How does an antibody grip a surface where greasy side chains lie beside charged ones? Burying the first pays, while burying the second is costly unless they find polar partners. That is the problem on this largely helical face of a type II toxin-antitoxin RelE/ParE family toxin from a Verrucomicrobiae bacterium.

Target: MSFKVEFLAGAAGDLLSIYREISDFLDAHAEAFSTRLDRRLSQLSRFPELGPPFSERFRRLVLGKFPYAIFYSISGDRIFIHGIFQLQINPLLIKTRLKS

Starting antibody Fv: VH: EVQLVESGPALVKPTQTLTLTCSFSGFSIDEPLVSVSWIRQPPGKALEWLALIMLVGSSDYITYSSSLKTRLTISKDTSKSQVVLTMTNMDPVDTATYYCARSRYFYSISGRSFDLWGRGTLVTVSS VL: QPVLTQPPSASGTPGQRVTISCSGSSSNSGIFGLSWYQQVPGTAPKLLIYGSNKRPSGVPDRFSGSKSATSASLAISGLQSEDEADYYCAAFGISGGLYAVFGGGTKLTVL

Folding the sequences together gives this model.
């Protein structure tokens, strides 16, 4: 059974910012990031609890090969992507962003 | 029913400003990962992307074709389900069918595509 | 800006398999997947292939897409007379912002 993965507006913004930063450095990295992200989202669709708990409502899945993690929630058969943040970001800032 | 419809003048004189409206239904431009683009096609020639607009966070995210950006302005009115393109200083070489089209991601950010197109509106630029 | 290059024309007879290529001016210049569009003269383009090789609902499985290190291809097997149309590849990229680019188009004639 596959869960439907949906990006929320904040996560869509995170993606565009990440792509711009990576592409400003080296265009080939943007394609590699997209490939890695696609793989992790596919795994998440099949194994929704793959990312360990981050808080009461949210889970965190490390991307691998890139210093980012996916922050998401599970509701029914849907997975909502709330944000994509750098691994070393202050967790309090993540929690502020996820309150909305 | 999900659709987009272009509207605007069929004839514009050189140097005038073109204003085109894309009216859509069955989706919101403020949905995550949804954008609306304008694309034109001169008679017998290839498709050319002009501009896109989408919501990112709480602000409009807008990009333009690099060769035409000084002449283009795109905006949206979510409550009216409309996207508007303005193109200044029209010239006979700008004669084309103008399309609006939706793009969105599905399961993959590399899968973005123009999955919904309007029927297009022909704009002729002539004296 | 990247340029997507397609042959200007292609042809085949009913029942044959035809391929249409799409290549960039430089591979992997921040381009995200490829999509293919069919345009019957006088009509708007229609999405055939997204993500280089995926078909949206309602597109026959005789249309397929592939990507190699140097190019992408649209293949049409079991060619039919209604396949006579213009075909465009397109890609999104990110360089100074999100943008799209179309190939020059390929006119397919069914003999």
């Amino acid at each position: 059974m596959s869960f439907k993965v949906e990006f929320l507006a904040g996560a869509a913004g995170d993606l565009l910012s990440i792509y711009r930063e990576i592409s400003d450095f080296l265009d080939a990295h943007a394609e590699a990031f997209s490939t890695r992200l696609d793989r992790r989202l596919s795994q998440l669709s099949r194994f929704p609890e793959l990312g360990p708990p981050f808080s009461e409502r949210f889970r965190r899945l490390v991307l691998g090969k890139f210093p980012y993690a996916i922050f998401y929630s599970i509701s029914g058969d849907r997975i909502f992507i709330h944000g994509i943040f750098q691994l070393q970001i202050n967790p309090l800032l993540i929690k502020t962003r996820l309150k909305s | 029913e999900v659709q987009l419809v272009e509207s605007g003048p069929a004839l514009v004189k050189p140097t005038q400003t073109l204003t085109l409206t894309c009216s859509f239904s069955g989706f919101s431009i403020d949905e995550p990962l949804v954008s609306v683009s304008w694309i034109r096609q001169p008679p017998g020639k290839a498709l050319e992307w002009l501009a896109l607009i989408m919501l990112v966070g709480s602000s409009d995210y807008i990009t333009y074709s690099s060769s035409l950006k000084t002449r283009l302005t795109i905006s949206k009115d979510t409550s009216k389900s409309q996207v508007v393109l303005t193109m200044t200083n029209m010239d006979p070489v700008d004669t084309a069918t103008y399309y609006c089209a939706r793009s969105r991601y599905f399961y993959s950010i590399s899968g973005r595509s123009f999955d919904l197109w309007g029927r297009g509106t022909l704009v002729t630029v002539s004296s | 800006q990247p340029v997507l290059t397609q042959p200007p024309s292609a042809s085949g007879t009913p029942g044959q398999r035809v391929t249409i290529s799409c290549s960039g001016s430089s591979s992997n210049s921040g381009i995200f997947g490829l999509s293919w569009y069919q345009q019957v003269p006088g009509t708007a383009p229609k999405l055939l292939i997204y993500g280089s090789n995926k078909r949206p609902s309602g597109v026959p499985d005789r249309f397929s897409g592939s990507k190699s290190a140097t190019s992408a291809s649209l293949a049409i097997s079991g060619l039919q007379s209604e396949d006579e149309a213009d075909y465009y590849c397109a890609a999104f990229g990110i360089s100074g912002g999100l943008y799209a680019v179309f190939g020059g188009g390929t006119k397919l004639t069914v003999l």

Residues are numbered sequentially along each chain, and the incumbent is the best design so far. Every structure and binding outcome here is computed, not measured.

Q: The starting design has no reliable pose on the target. What does VH P32M, in CDR-H1, do?

A: The variant is predicted to bind more weakly. Trading rigid proline for flexible methionine leaves the pose unresolved, so no contacts explain the result.

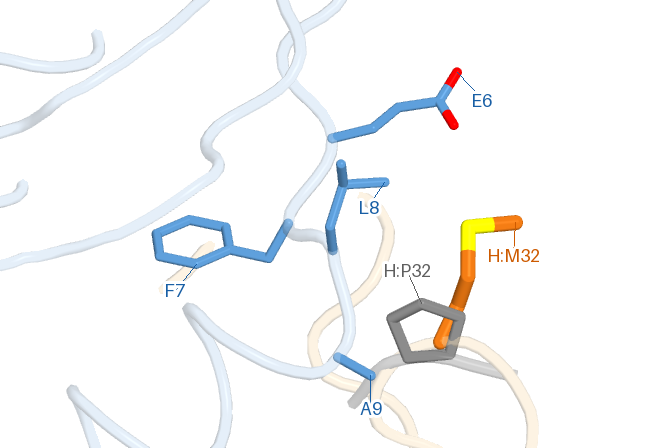
VH P32M near target Phe7, Leu8 and Ala9, with the old side chain gray, the new one orange and target residues blue. Throughout, dashed lines are the polar contacts of just the one model drawn; only those that persist from model to model count as bonds in the text.

Q: What about VL G30Y+F32N+I94L, across CDR-L1 and CDR-L3?

A: Predicted affinity is lower. One aromatic ring is added, another removed and an aliphatic side chain reshaped, but there is still no dependable pose to interpret.

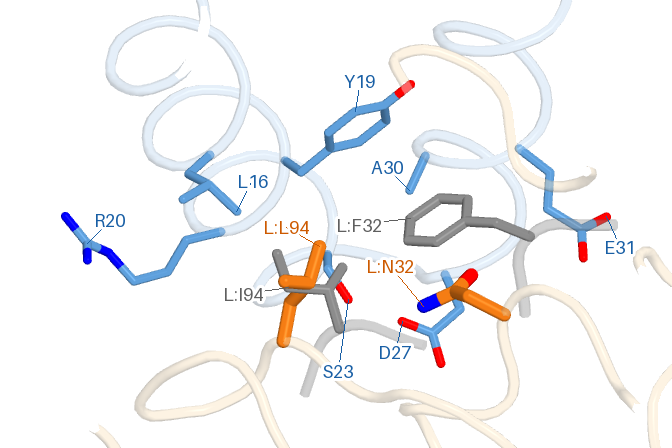
VL I94L and F32N near target Tyr19, Arg20 and Ser23.

Q: How does VH I109V + VL N28H fare, in CDR-H3 and CDR-L1?

A: This pair is also predicted to bind more weakly. With the docking still uncertain, neither the shorter valine nor the new imidazole can be blamed.

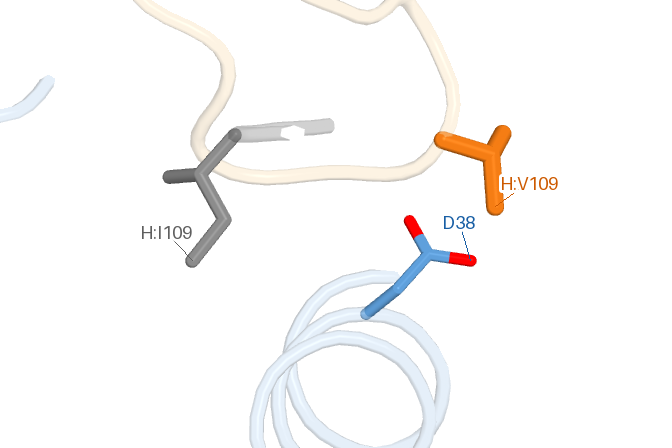
VH I109V near target Asp38, with the old binder laid onto the new pose.

Q: Suppose both CDR3 loops change, with VH Y105A + VL S95K?

A: Predicted affinity is higher, and this becomes the incumbent. A pose emerges, though neither new residue holds a steady target contact. Removing a bulky ring may make room, or lysine may suit the acidic surface; the variant cannot separate these ideas.

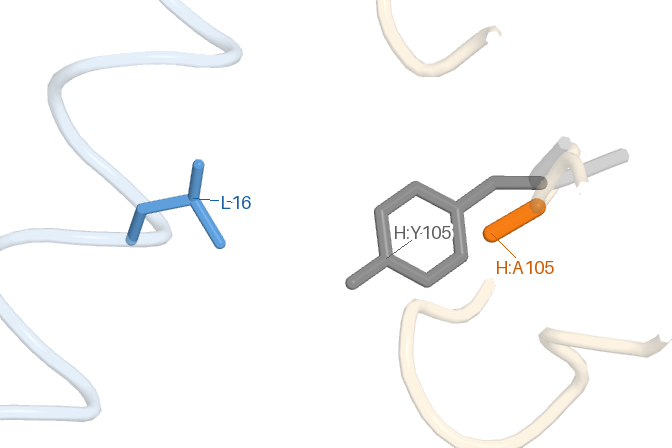
VH Y105A near target Leu16.

Q: What follows from VH S110G + VL S26T+G30F, in CDR-H3 and CDR-L1?

A: Binding is predicted to weaken. VH Ser110 grazes target Ser34, while VL Ser26 and Gly30 brush target Asp27 and Glu31. After the substitutions, the pose is no longer reliable. Moving glycines can alter loop shape, which may matter more than such light contacts.

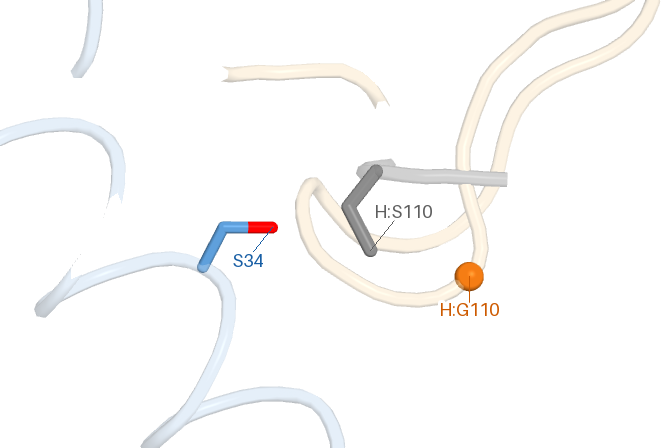
VH S110G near target Ser34, with the variant laid onto the earlier pose.

Q: And VL S27R+F32Y, both in CDR-L1?

A: The model predicts lower affinity. VL Ser27 lightly touches target Asp27, and VL Phe32 rests against target Tyr19, but the variant has no trustworthy pose. Arginine near an aspartate looks attractive, yet its bulk or the added tyrosine hydroxyl may fit poorly.

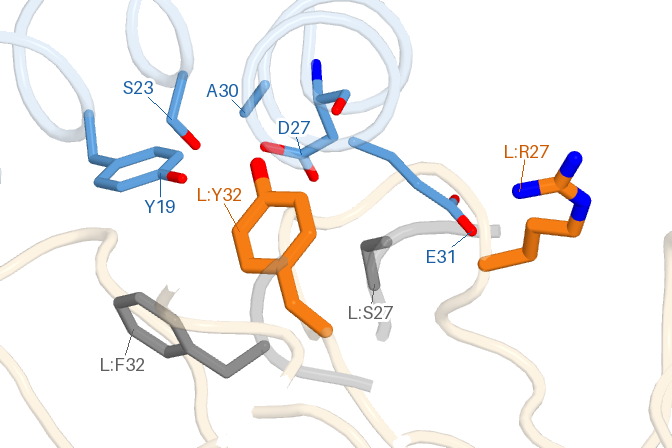
VL F32Y and S27R near target Tyr19 and Asp27, with the variant laid onto the earlier pose.

Q: What happens with VH P32F+Y107T + VL G30H, spanning three loops?

A: It is predicted to bind more weakly. In the incumbent, VH Pro32 nestles against target Phe7, Leu8 and Ala9, while VH Tyr107 skims target Leu41 and VL Gly30 skims target Glu31. The variant loses that defined pose. Methionine also fared worse at VH 32, so proline's compact ring may matter.

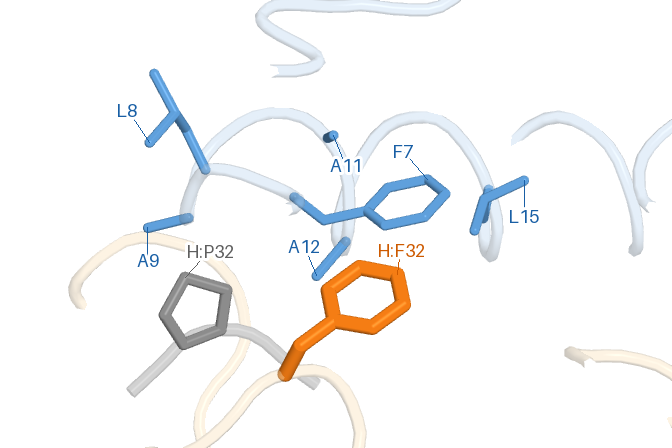
VH P32F near target Phe7, Leu8, Ala9 and Ala12.

Q: What does trimming CDR-L1 with VL I31A do?

A: The variant is predicted to bind more tightly and takes over as incumbent. Isoleucine lies against target Tyr19 and Ala30. Alanine gives up Tyr19, keeps Ala30 and gains a backbone hydrogen bond to target Ser34. The smaller side chain probably lets the loop approach the helix more closely.

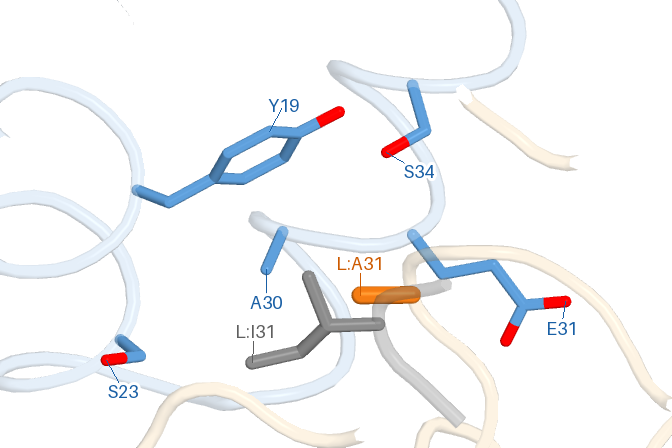
VL I31A near target Tyr19, Ala30 and Ser34.

Q: How about VH Y107I+S110R + VL G97D, in the CDR3 loops?

A: Predicted affinity is much higher, and all three substitutions are carried forward. VH Ser110 hydrogen-bonds to target Asp38; arginine keeps the backbone bond there, lies along target Ser34 and Thr35, and hydrogen-bonds to Thr35. VL Asp97 forms a salt bridge with target Arg20, where glycine had no stable contact. VH Ile107 loses the tyrosine's contact with target Val5.

Elsewhere, VH Tyr61 and VL Leu98 replace VH Met54 against target Leu16, VH Ser108 meets target Asp38, and VH Ile109 leaves target Tyr19. The new polar pairings plausibly help, but no substitution is tested alone.

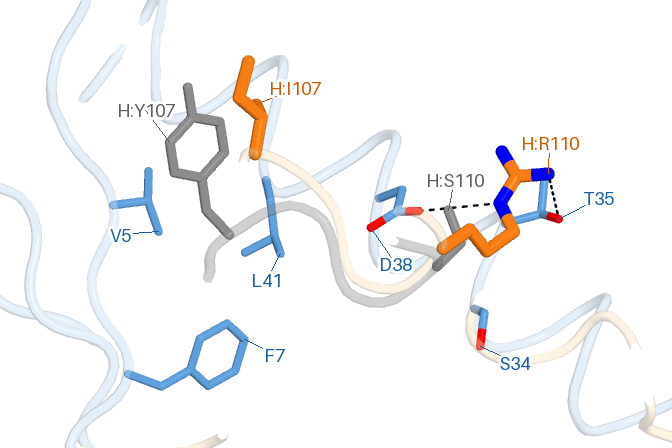
VH S110R and Y107I near target Val5, Ser34, Thr35 and Asp38.

Q: Does VL L34V, in CDR-L1, make a difference?

A: Binding is predicted to be much weaker. Neither residue steadily touches the target, but VL Leu98 loses target Leu16 as VL Ala31 picks up target Tyr19. Leucine may support the loop from within, in a way shorter, beta-branched valine cannot.

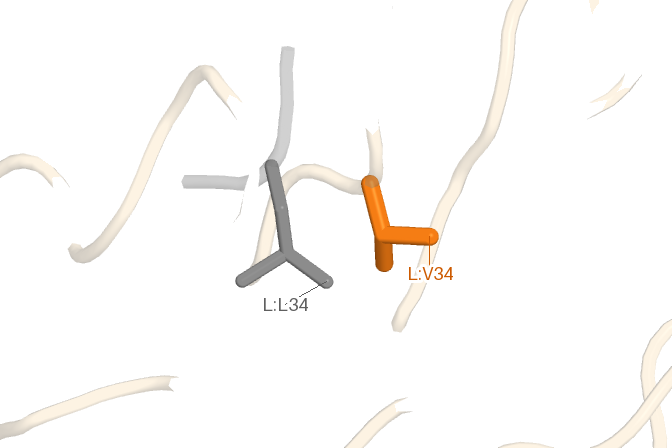
VL L34V, with no target residue close enough to draw.

Q: What of VL N28M, in the same loop?

A: Predicted affinity falls. Asparagine sits against target Asp27, whereas methionine makes no lasting contact. VH Ser108 switches from packing to hydrogen bonding with target Asp38, VH Ile109 regains target Tyr19, and VL Leu98 leaves target Leu16. An amide likely suits the carboxylate better than a greasy thioether does.

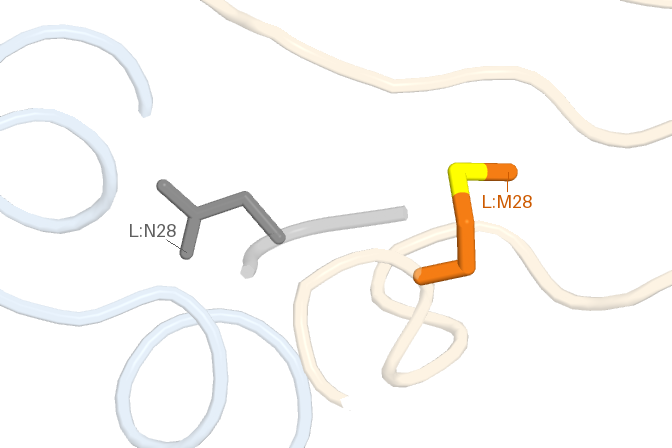
VL N28M, with the old binder laid onto the new pose and no target residue close enough to draw.

Q: And its neighbour, VL S29I?

A: The variant is predicted to bind far more weakly. Neither side chain engages the target consistently, and VL Leu98 again loses target Leu16. These contacts hardly explain so large a drop; isoleucine may crowd the loop.

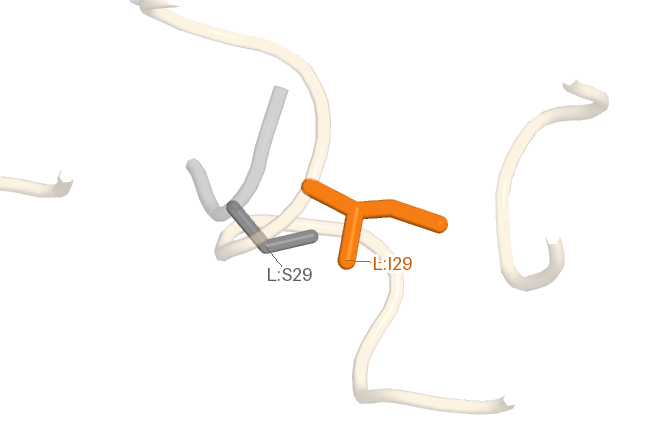
VL S29I, with no target residue close enough to draw.

Q: What does VH L55Y do in CDR-H2?

A: Predicted affinity rises, making this the incumbent. Leucine has no steady contact, but tyrosine reaches target Ala9, and VH Val56 settles onto target Ala12. Small alanines probably leave room for a broad ring against the helix. VL Leu98 loses target Leu16 here too, so that loss alone is unlikely to explain the preceding setbacks.

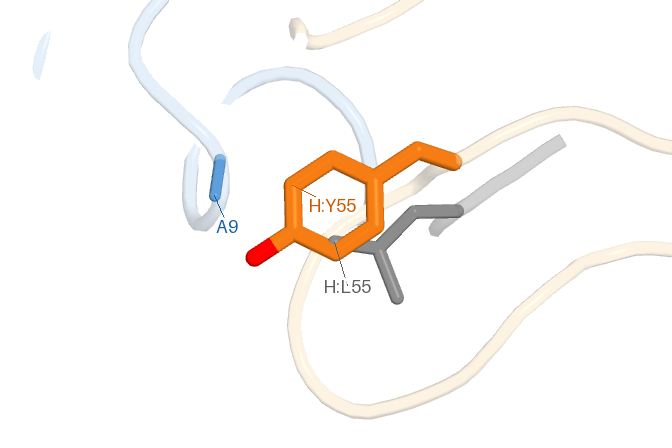
VH L55Y near target Ala9.

Q: How does CDR-H3 take VH S103A+I109L?

A: Binding is predicted to be weaker. Position 103 stays clear of the target. VH Ile109 packs against target Phe7 and Leu37, with a backbone hydrogen bond to Asp38; leucine instead meets target Leu15 and Tyr19. VH Ile107 gains target Val5 and Leu41, VH Ser108 moves from target Asp38 to Phe7, and VH Arg110 loses its backbone bond to Asp38. The new hydrophobic contacts apparently do not repay the lost hydrogen bonds.

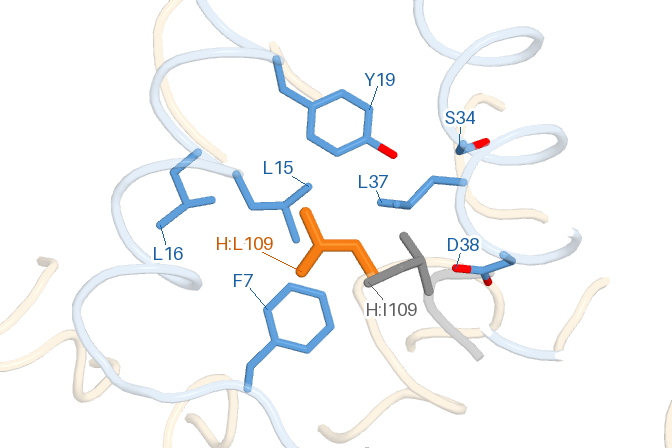
VH I109L near target Phe7, Leu15, Tyr19, Leu37 and Asp38.

Q: What about VH F106P + VL S52N, in CDR-H3 and CDR-L2?

A: Predicted affinity is about the same, so the incumbent stays. Proline just grazes target Val5, where phenylalanine had no steady contact, and VL 52 remains uninvolved. VH Ile109 gains packing on target Asp38, while VL Asn28 loses a hydrogen bond to target Asp27 and VL Lys67 its salt bridge with target Glu31. The changes may offset one another.

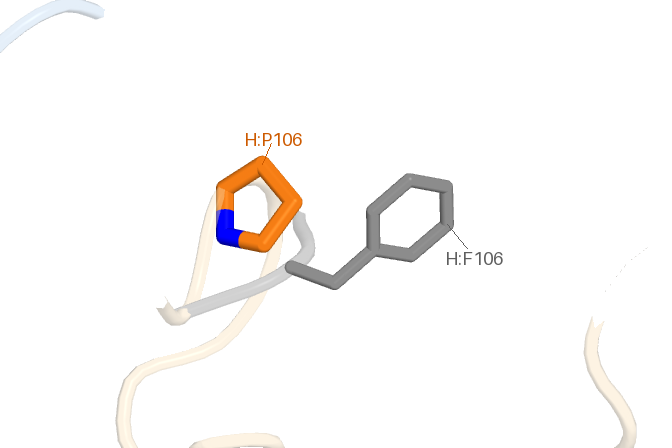
VH F106P, with no target residue close enough to draw.

The best design combines VH L55Y+Y105A+Y107I+S110R with VL I31A+S95K+G97D. It has a confident modelled interface and is predicted to bind far more tightly than the start.

Final design: VH: EVQLVESGPALVKPTQTLTLTCSFSGFSIDEPLVSVSWIRQPPGKALEWLALIMYVGSSDYITYSSSLKTRLTISKDTSKSQVVLTMTNMDPVDTATYYCARSRAFISIRGRSFDLWGRGTLVTVSS VL: QPVLTQPPSASGTPGQRVTISCSGSSSNSGAFGLSWYQQVPGTAPKLLIYGSNKRPSGVPDRFSGSKSATSASLAISGLQSEDEADYYCAAFGIKGDLYAVFGGGTKLTVL

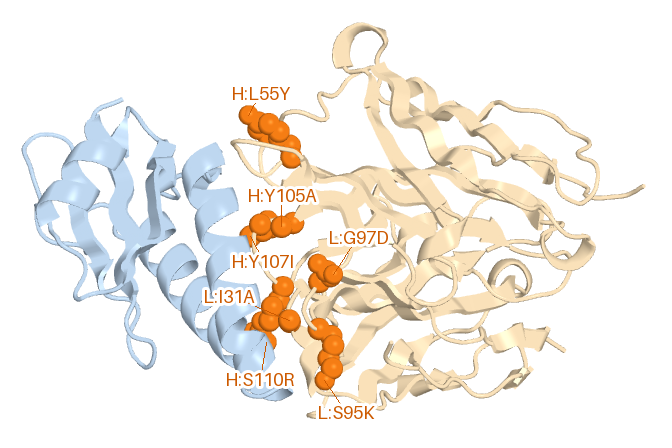
The final complex, with the target pale blue, the binder pale orange and side chains that differ from the start as orange spheres.

What, then, does this target want? The predictions favor nonpolar cover for target Phe7, Leu8, Ala9, Ala12, Leu16 and Leu37, supplied by VH Pro32, Leu33, Tyr55, Val56, Tyr61 and Ile109, with VL Phe32 and Ile94 against target Tyr19.

They also favor matched polar partners. VH Arg110 forms a salt bridge with target Asp38, which also bonds to the backbone of VH 109 and 110. VL Lys95 and Asn28 meet target Asp27, VL framework Lys67 meets target Glu31, and VL Asp97 meets target Arg20. Small alanine suits VL 31, beside target Ala30 and Ser34.

The predictions disfavor bulky replacements for VH Pro32, greasy side chains at VL 28 or 29, valine at VL 34, and CDR-H3 changes that give up the backbone bonds to target Asp38.